# Side-chain replacements in a minibinder against a putative pterin-4-alpha-carbinolamine dehydratase

The target was a putative bacterial pterin-4-alpha-carbinolamine dehydratase.

Target sequence: MKFTIEEIKDRLKRLEGWAYDEQGDRIWREFKFKNFREAMAFVLKVAFESEKVDHHPDILIEYNRVKIYLRTHSLNGVTEKDFNLAEKIEGIFGAG

Starting binder sequence: SEEQEREYQEAVEKVAAAADAVAGSSREEFFETAAQAMRTEFKRLGPRASVIKEPGKILIIFAH

Structure prediction before any mutation:
Amino acid sequence: MKFTIEEIKDRLKRLEGWAYDEQGDRIWREFKFKNFREAMAFVLKVAFESEKVDHHPDILIEYNRVKIYLRTHSLNGVTEKDFNLAEKIEGIFGAG
Amino acid sequence: SEEQEREYQEAVEKVAAAADAVAGSSREEFFETAAQAMRTEFKRLGPRASVIKEPGKILIIFAH
């Protein structure tokens, strides 16, 4: 269930903008917005989706930039759930 | 659901309005006001999260 580093790297080929943080054993991406208001809208939508699927990122907001970090704490690594949520987050970002 | 998404959009407006009220203040006061508004909206809407404000950033950590 926990992915190896090779499995993570292979899956990241299909997930543009996301990277693997080996030290934290997590995937992450920075999203840039026009202003803080749009960054906040994104963050709240991500929080809603995370509650819906009962899987949550760590979120860092630096004004108009938002970093999303994903890992599965119960397995201490990156799993299918992390990639599934990353794809939903991409949908939220692409929608506006 | 559509109603839940509307509630989250209203939460965005409330957080933005709170931050706008101090827009002429220091950057740190702006972030603190936004962080507090987010805590209020998460409590109202259900996500159990810690909202941690630090210089120049806001960190959100969800309960597991």
């Amino acid at each position: 269930m926990k992915f190896t580093i090779e499995e993570i790297k292979d899956r990241l080929k299909r997930l543009e903008g996301w990277a693997y943080d080996e030290q934290g054993d997590r995937i992450w991406r920075e999203f840039k917005f026009k202003n803080f208001r749009e960054a906040m809208a994104f963050v709240l939508k991500v929080a809603f989706e995370s509650e819906k699927v009962d899987h949550h990122p760590d979120i860092l907001i630096e004004y108009n930039r938002v970093k999303i970090y994903l890992r599965t704490h119960s397995l201490n690594g990156v799993t299918e759930k992390d990639f599934n949520l990353a794809e939903k987050i991409e949908g939220i970002f692409g929608a506006g | 659901s559509e109603e839940q998404e509307r509630e989250y959009q209203e939460a965005v407006e409330k957080v933005a309005a709170a931050a706008d009220a101090v827009a002429g203040s220091s950057r740190e006061e702006f972030f603190e006001t936004a962080a507090q508004a987010m805590r209020t909206e998460f409590k109202r809407l259900g996500p159990r999260a810690s909202v941690i404000k630090e210089p120049g950033k806001i960190l959100i950590i969800f309960a597991h």

All structures, and the effect of every replacement, were predicted by computation rather than measured.

## The first helix and the loops

The first variant carried A16L, in the binder's first helix, where Ala16 rested against target Arg37. Upon this replacement, the complex was predicted to form more readily, and the variant became the running best. Leu16 still met Arg37 and also reached target Met40, so the longer side chain probably covered hydrophobic surface that alanine had left open. Contacts shifted elsewhere too: binder Glu5 gained a salt bridge to target Lys52, for example, while binder Phe30 and Phe62 parted from target Tyr63 and Ile59, respectively.

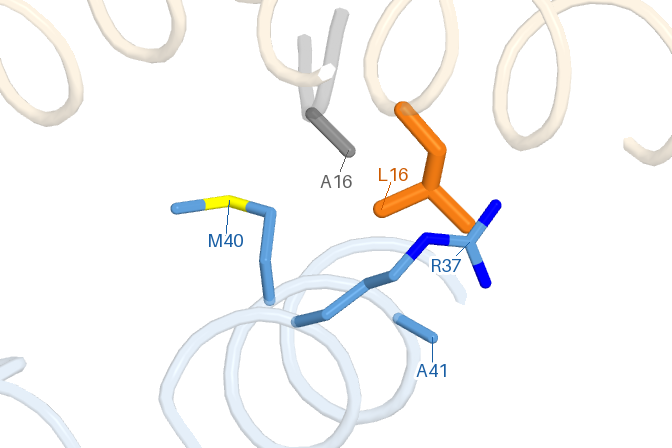
A16L, with the old side chain in gray, the new one in orange, and target Arg37, Met40 and Ala41 in blue. Here and below, any dashes link polar atoms that lie close in one sampled model; the text counts only contacts that most of the models share.

G56V altered a binder loop glycine that only grazed target Ile61, Glu62 and Tyr63. With G56V, the predicted affinity fell steeply, and glycine was retained. Valine made no closer approach to those residues, and a hydrogen bond between binder Glu28 and target Tyr63 disappeared. The loop may need a backbone conformation that is easy for glycine but strained for a β-branched residue.

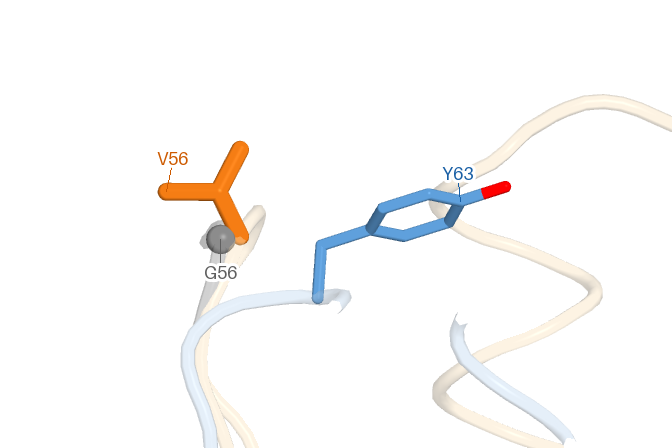
G56V beside target Tyr63.

In another binder loop, P47V replaced a proline that lay against target Phe48 and Glu51. When the binder carried P47V, its computed affinity rose sharply, and the replacement joined A16L in the running best. Val47 kept only the Glu51 contact, but binder Ala34 now met target Met40, and binder Phe62 regained target Ile59. Since valine itself found no new partner, release from proline's backbone constraint may have let the rest of the binder settle better.

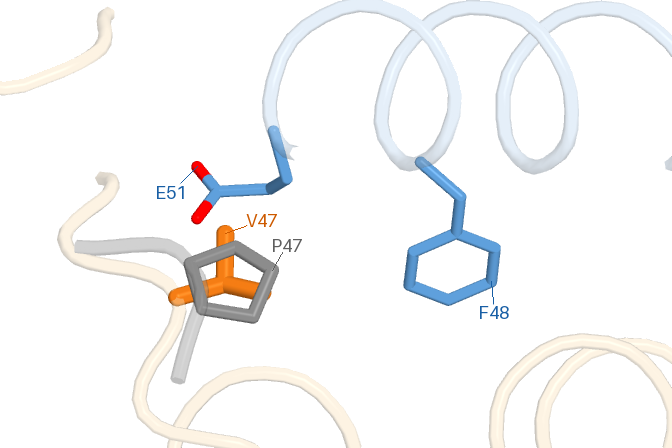
P47V with target Phe48 and Glu51.

## The pairing strand and the flanking helices

K57R lay in the binder's second strand, which paired with a target strand, at a lysine touching target Leu60. This replacement likely left complex formation unaffected, and it was not kept. Arg57 preserved the Leu60 contact and added a salt bridge to target Glu62. That ion pair may have done little more than repay the cost of taking water from the two charges.

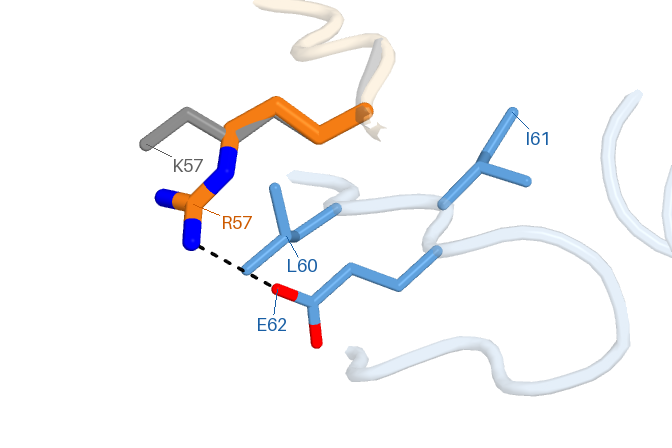
K57R alongside target Leu60, Ile61 and Glu62.

Y8N removed a ring from the binder's first helix that had contacted target Phe48 and Lys52. Once it was introduced, the modelled binding was neither tighter nor weaker, and tyrosine stayed. Asn8 still touched Phe48 but not Lys52. The salt bridge from binder Glu5 to target Lys52 was also lost, as was the contact of binder Phe42 with target Phe48, which suggested that these interactions were dispensable.

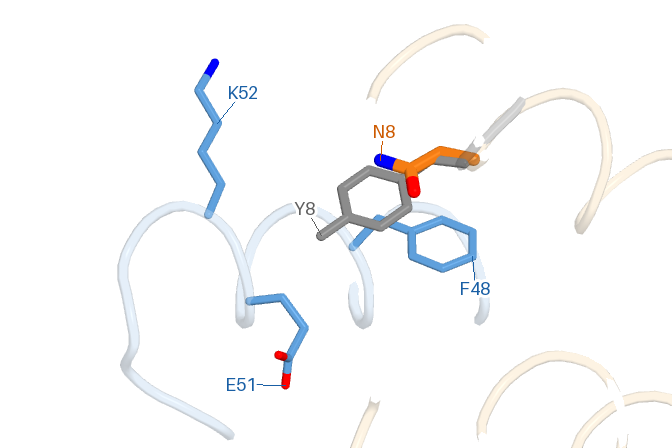
Y8N with target Phe48, Glu51 and Lys52.

In the second strand, L59F put an aromatic ring in place of a binder leucine adjoining target Leu60. Upon L59F, the complex was predicted to form about as readily as before, so the running best stood. Phe59 met the same leucine, while binder Phe31 and Lys57 both came against target Glu62. Leucine apparently already supplied whatever packing was useful here.

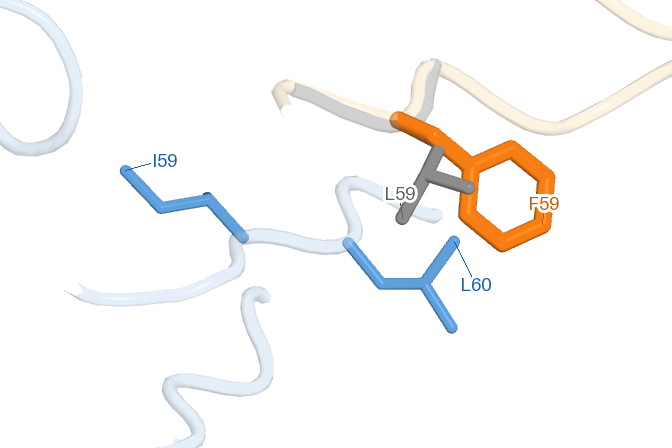
L59F next to target Ile59 and Leu60.

## The second helix near target Tyr63

R27Q took the positive charge from a residue of the binder's second helix that leaned on target Tyr63. With this replacement, the expected affinity stayed about where it was, and arginine was retained. Gln27 also lay against Tyr63, so the contact probably relied on the methylene groups common to both side chains more than on charge.

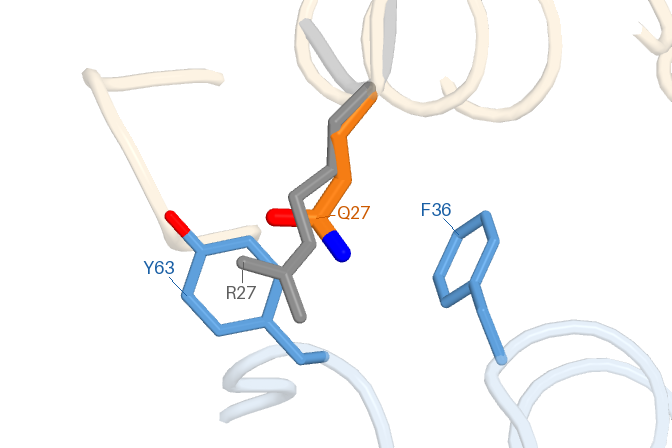
R27Q with target Phe36 and Tyr63.

About one turn along the helix, F30Q replaced a binder phenylalanine that contacted target Phe36. When the binder carried F30Q, its predicted affinity rose, and the running best became A16L+P47V+F30Q. Gln30 remained against Phe36 and both touched and hydrogen-bonded to target Tyr63, while binder Leu16 extended its contacts to target Ala41. Glutamine plausibly suited this site because it offered an aliphatic stem to the rings and a polar tip to the tyrosine.

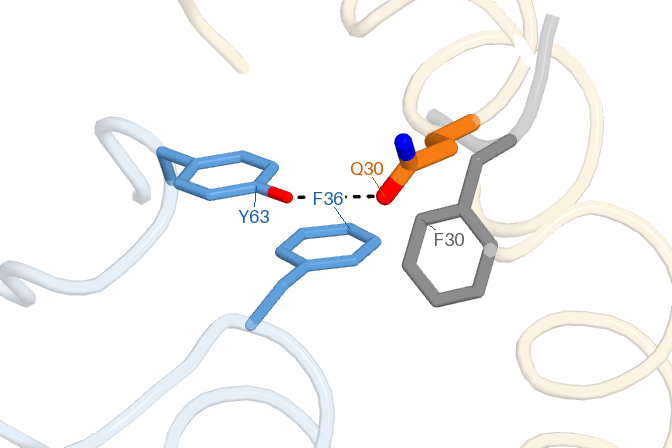
F30Q near target Phe36 and Tyr63.

## The C-terminal edge

H64Q changed the binder's terminal histidine, which lay against target His73 and formed a hydrogen bond with it. The prediction was that H64Q left complex formation essentially unaffected, and it was not carried forward. Gln64 maintained the contact without the hydrogen bond. At a chain end, where motion and competition from water are usual, that bond may have been worth little.

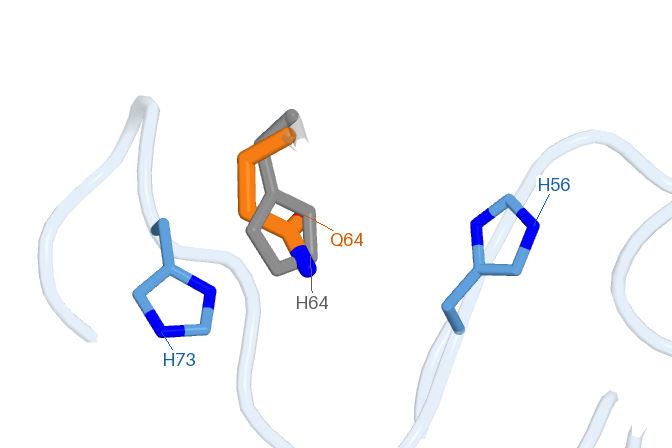
H64Q with target His56 and His73.

Nearby in the second strand, I61H replaced a binder isoleucine that only skimmed target Asp58. Once histidine was in place, the binder was computed to be neither tighter nor weaker, and the running best was unchanged. The histidine formed a hydrogen bond to Asp58 and binder Leu59 met target Leu60, but binder Gln30 lost its packing against target Tyr63. These changes may have offset one another, or each may have been minor.

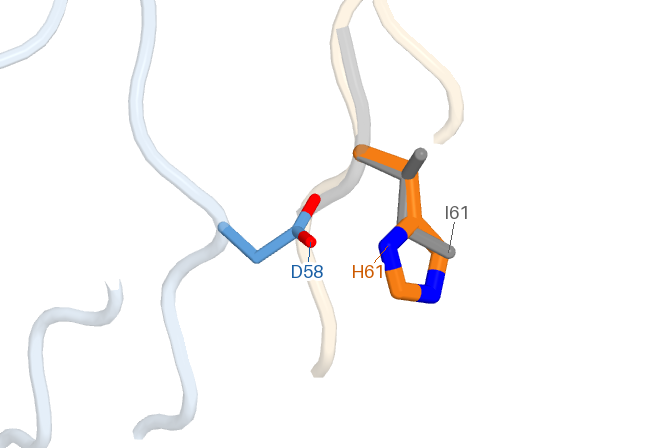
I61H beside target Asp58.

## The hydrophobic center

F42I, in the binder's second helix, replaced a ring that spanned target Leu44, Ala47 and Phe48. Upon F42I, the modelled complex formed far less readily, and phenylalanine was kept. Ile42 made no lasting contact with the target. Packing was also lost between binder Leu16 and target Met40, binder Gln30 and target Tyr63, and binder Phe62 and target Ile59. Hydrophobicity alone thus seemed insufficient, and the reach of the flat ring probably helped to seat the whole binder.

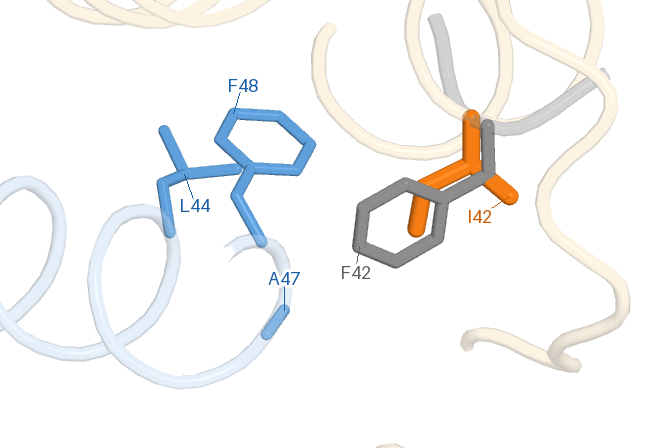
F42I with target Leu44, Ala47 and Phe48.

I60V shortened a residue of the binder's second strand whose backbone was hydrogen-bonded to that of target Ile59. With I60V, the predicted affinity remained much the same, and the variant was set aside. Val60 preserved the bond, and binder Leu59 came against target Leu60. Both β-branched residues suit a strand, which may explain why this main-chain interaction tolerated the exchange.

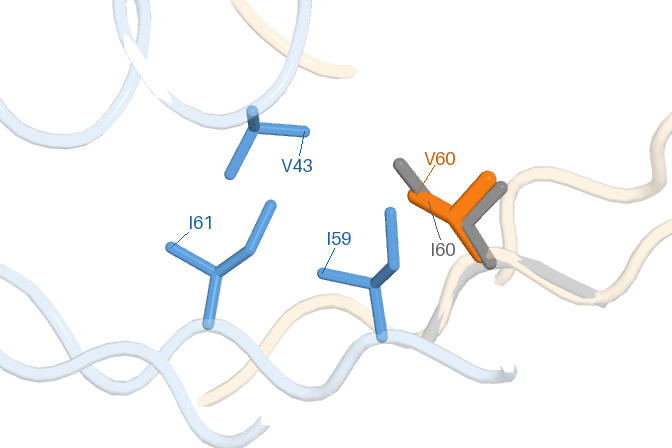
I60V with target Val43, Ile59 and Ile61.

Farther along that strand, F62L replaced a binder ring lodged among target Ala47, His56, Pro57 and Ile59. When the binder carried F62L, its expected affinity fell, so Phe62 remained. Leucine no longer reached Ile59, although it kept the other partners and binder His64 gained a contact with target His56. The smaller side chain probably filled this recess less completely.

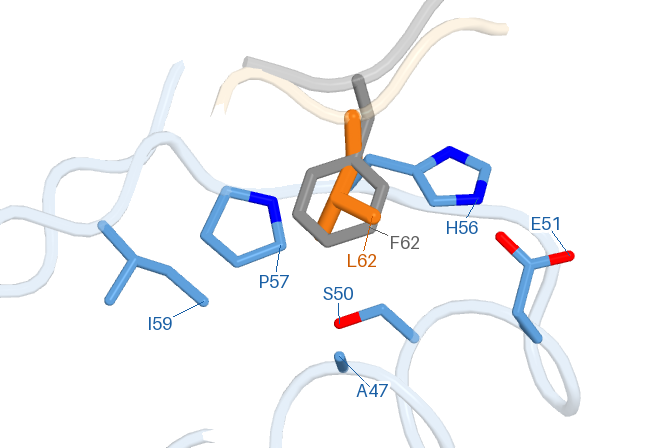
F62L among target Ala47, Ser50, Glu51, His56, Pro57 and Ile59.

V12I added a carbon to a valine in the binder's first helix that faced target Leu44 and Phe48. It likely made no appreciable difference to complex formation and was not adopted. Ile12 had the same partners, and no contacts changed elsewhere, suggesting that the extra bulk was accommodated without burying much useful surface.

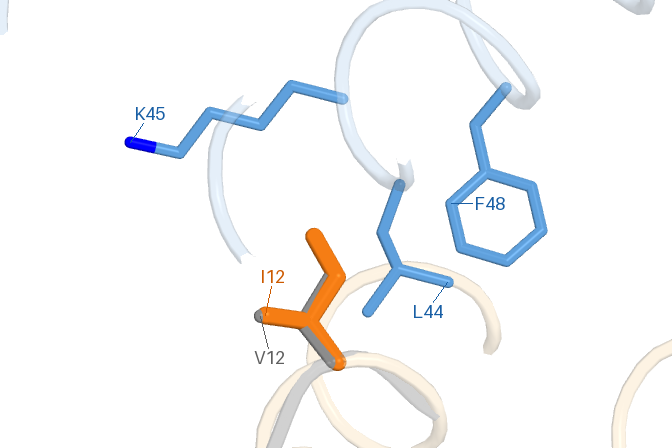
V12I with target Leu44, Lys45 and Phe48.

## Loop, strand and helix around the center

V47L lengthened the binder loop valine that touched target Glu51. Once it was introduced, the binder was predicted to hold the target about as tightly as the running best did, and valine stayed. Leu47 contacted both Glu51 and Phe48 of the target, while binder Phe62 lost target Ile59. Leucine had the same partners as the original proline yet fared like valine, supporting the inference that the earlier gain came from removing proline.

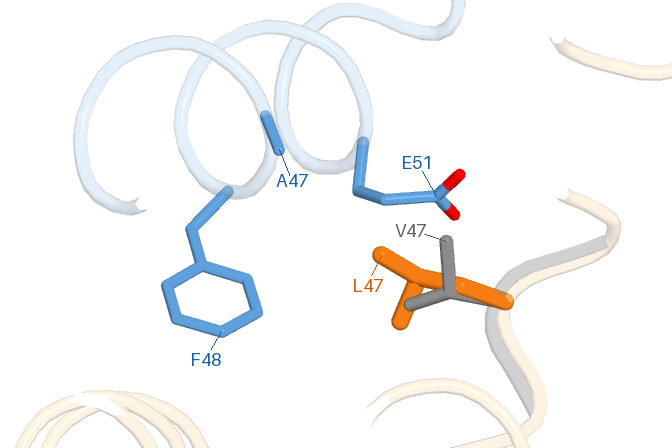
V47L with target Ala47, Phe48 and Glu51.

K57Y exchanged the binder's strand lysine, which lay on target Leu60, for an uncharged aromatic residue. Upon this replacement, the computed complex formed about as readily, and lysine was retained. Tyr57 still met Leu60, as binder Leu59 now did too. The similar results for lysine, arginine and tyrosine implied that charge mattered little at this position.

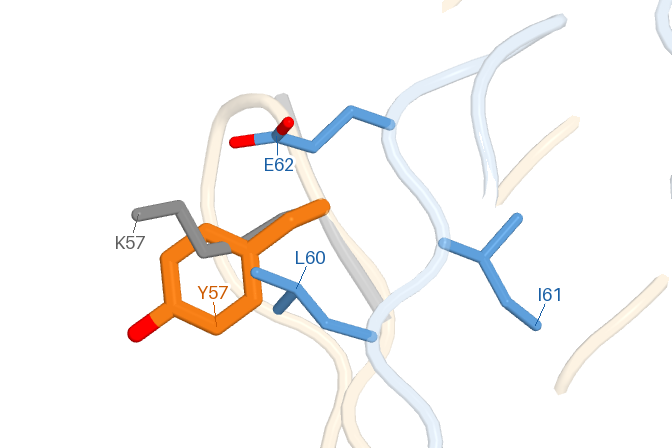
K57Y alongside target Leu60, Ile61 and Glu62.

I58W enlarged the adjacent binder residue, which rested on target Ile61 and shared a backbone hydrogen bond with it. With I58W, the modelled affinity dropped, and the running best kept isoleucine. Trp58 preserved both interactions and also reached target Phe36 and Met40, while binder Ile60 gained a contact with target Ile61. The contacts did not explain the decline, though the bulky indole may have been accommodated only with strain.

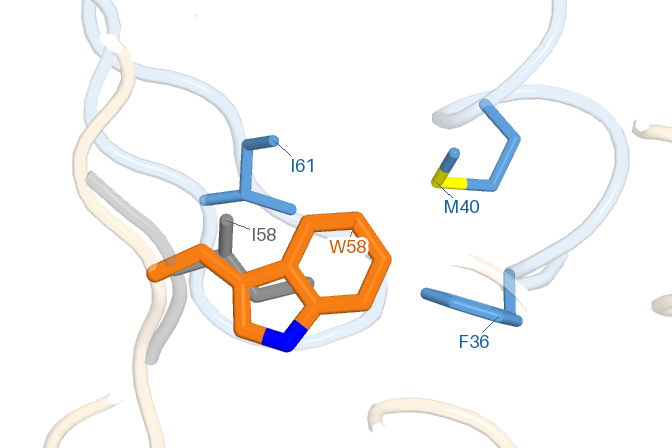
I58W with target Phe36, Met40 and Ile61.

In the binder's first helix, A11Y replaced an alanine whose methyl group met target Phe48. When the binder carried A11Y, its predicted affinity fell sharply, and the variant was dropped. Tyr11 lay against target Leu44 instead and hydrogen-bonded to its backbone. Binder Tyr8, Val12 and Gln30 lost their packing against target Lys52, Phe48 and Tyr63, respectively. The ring probably acted as a wedge between closely apposed helices, at a cost that the new bond could not repay.

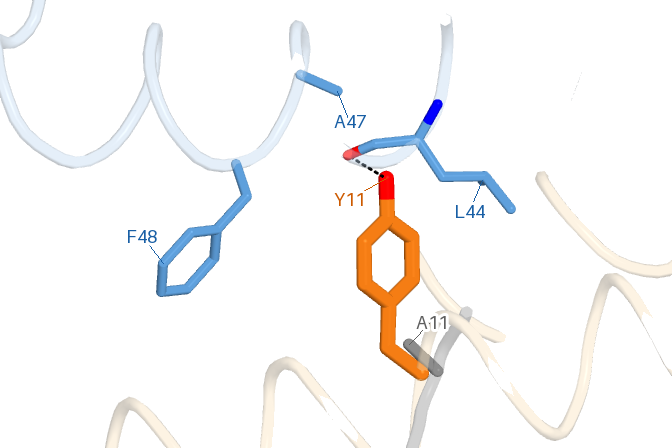
A11Y with target Leu44, Ala47 and Phe48.

## The interface as a whole

The best design overall was A16L+P47V+F30Q. It was predicted to bind far better than the starting design, and its interface was modelled with confidence.

Final binder sequence: SEEQEREYQEAVEKVLAAADAVAGSSREEQFETAAQAMRTEFKRLGVRASVIKEPGKILIIFAH

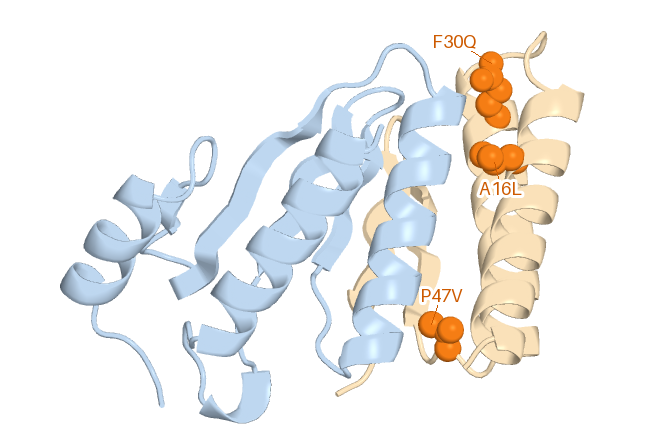
The whole final complex, with the target in pale blue, the binder in pale orange, and the side chains that differ from the start as orange spheres.

The predictions favored a binder that covered the target's hydrophobic helix face, from Phe36 to Phe48, while binder residues 58 and 60 paired through their backbones with target Ile61 and Ile59. Binder Phe42 and Phe62 appeared to anchor the interface, and both outperformed the smaller aliphatic residues tried in their place. Also favored in the binder were leucine at 16 to reach target Met40, glutamine at 30 to hydrogen-bond with target Tyr63, and valine or leucine at 47.

Binder positions 8, 12, 27, 57, 59, 60, 61 and 64 tolerated the replacements tried, and an added salt bridge or hydrogen bond from the strand's side chains brought no predicted gain. The computed outcomes argued against proline at binder position 47, against giving up Gly56 for valine, and against large aromatic residues in place of binder Ala11 or Ile58, even where they made new contacts with the target.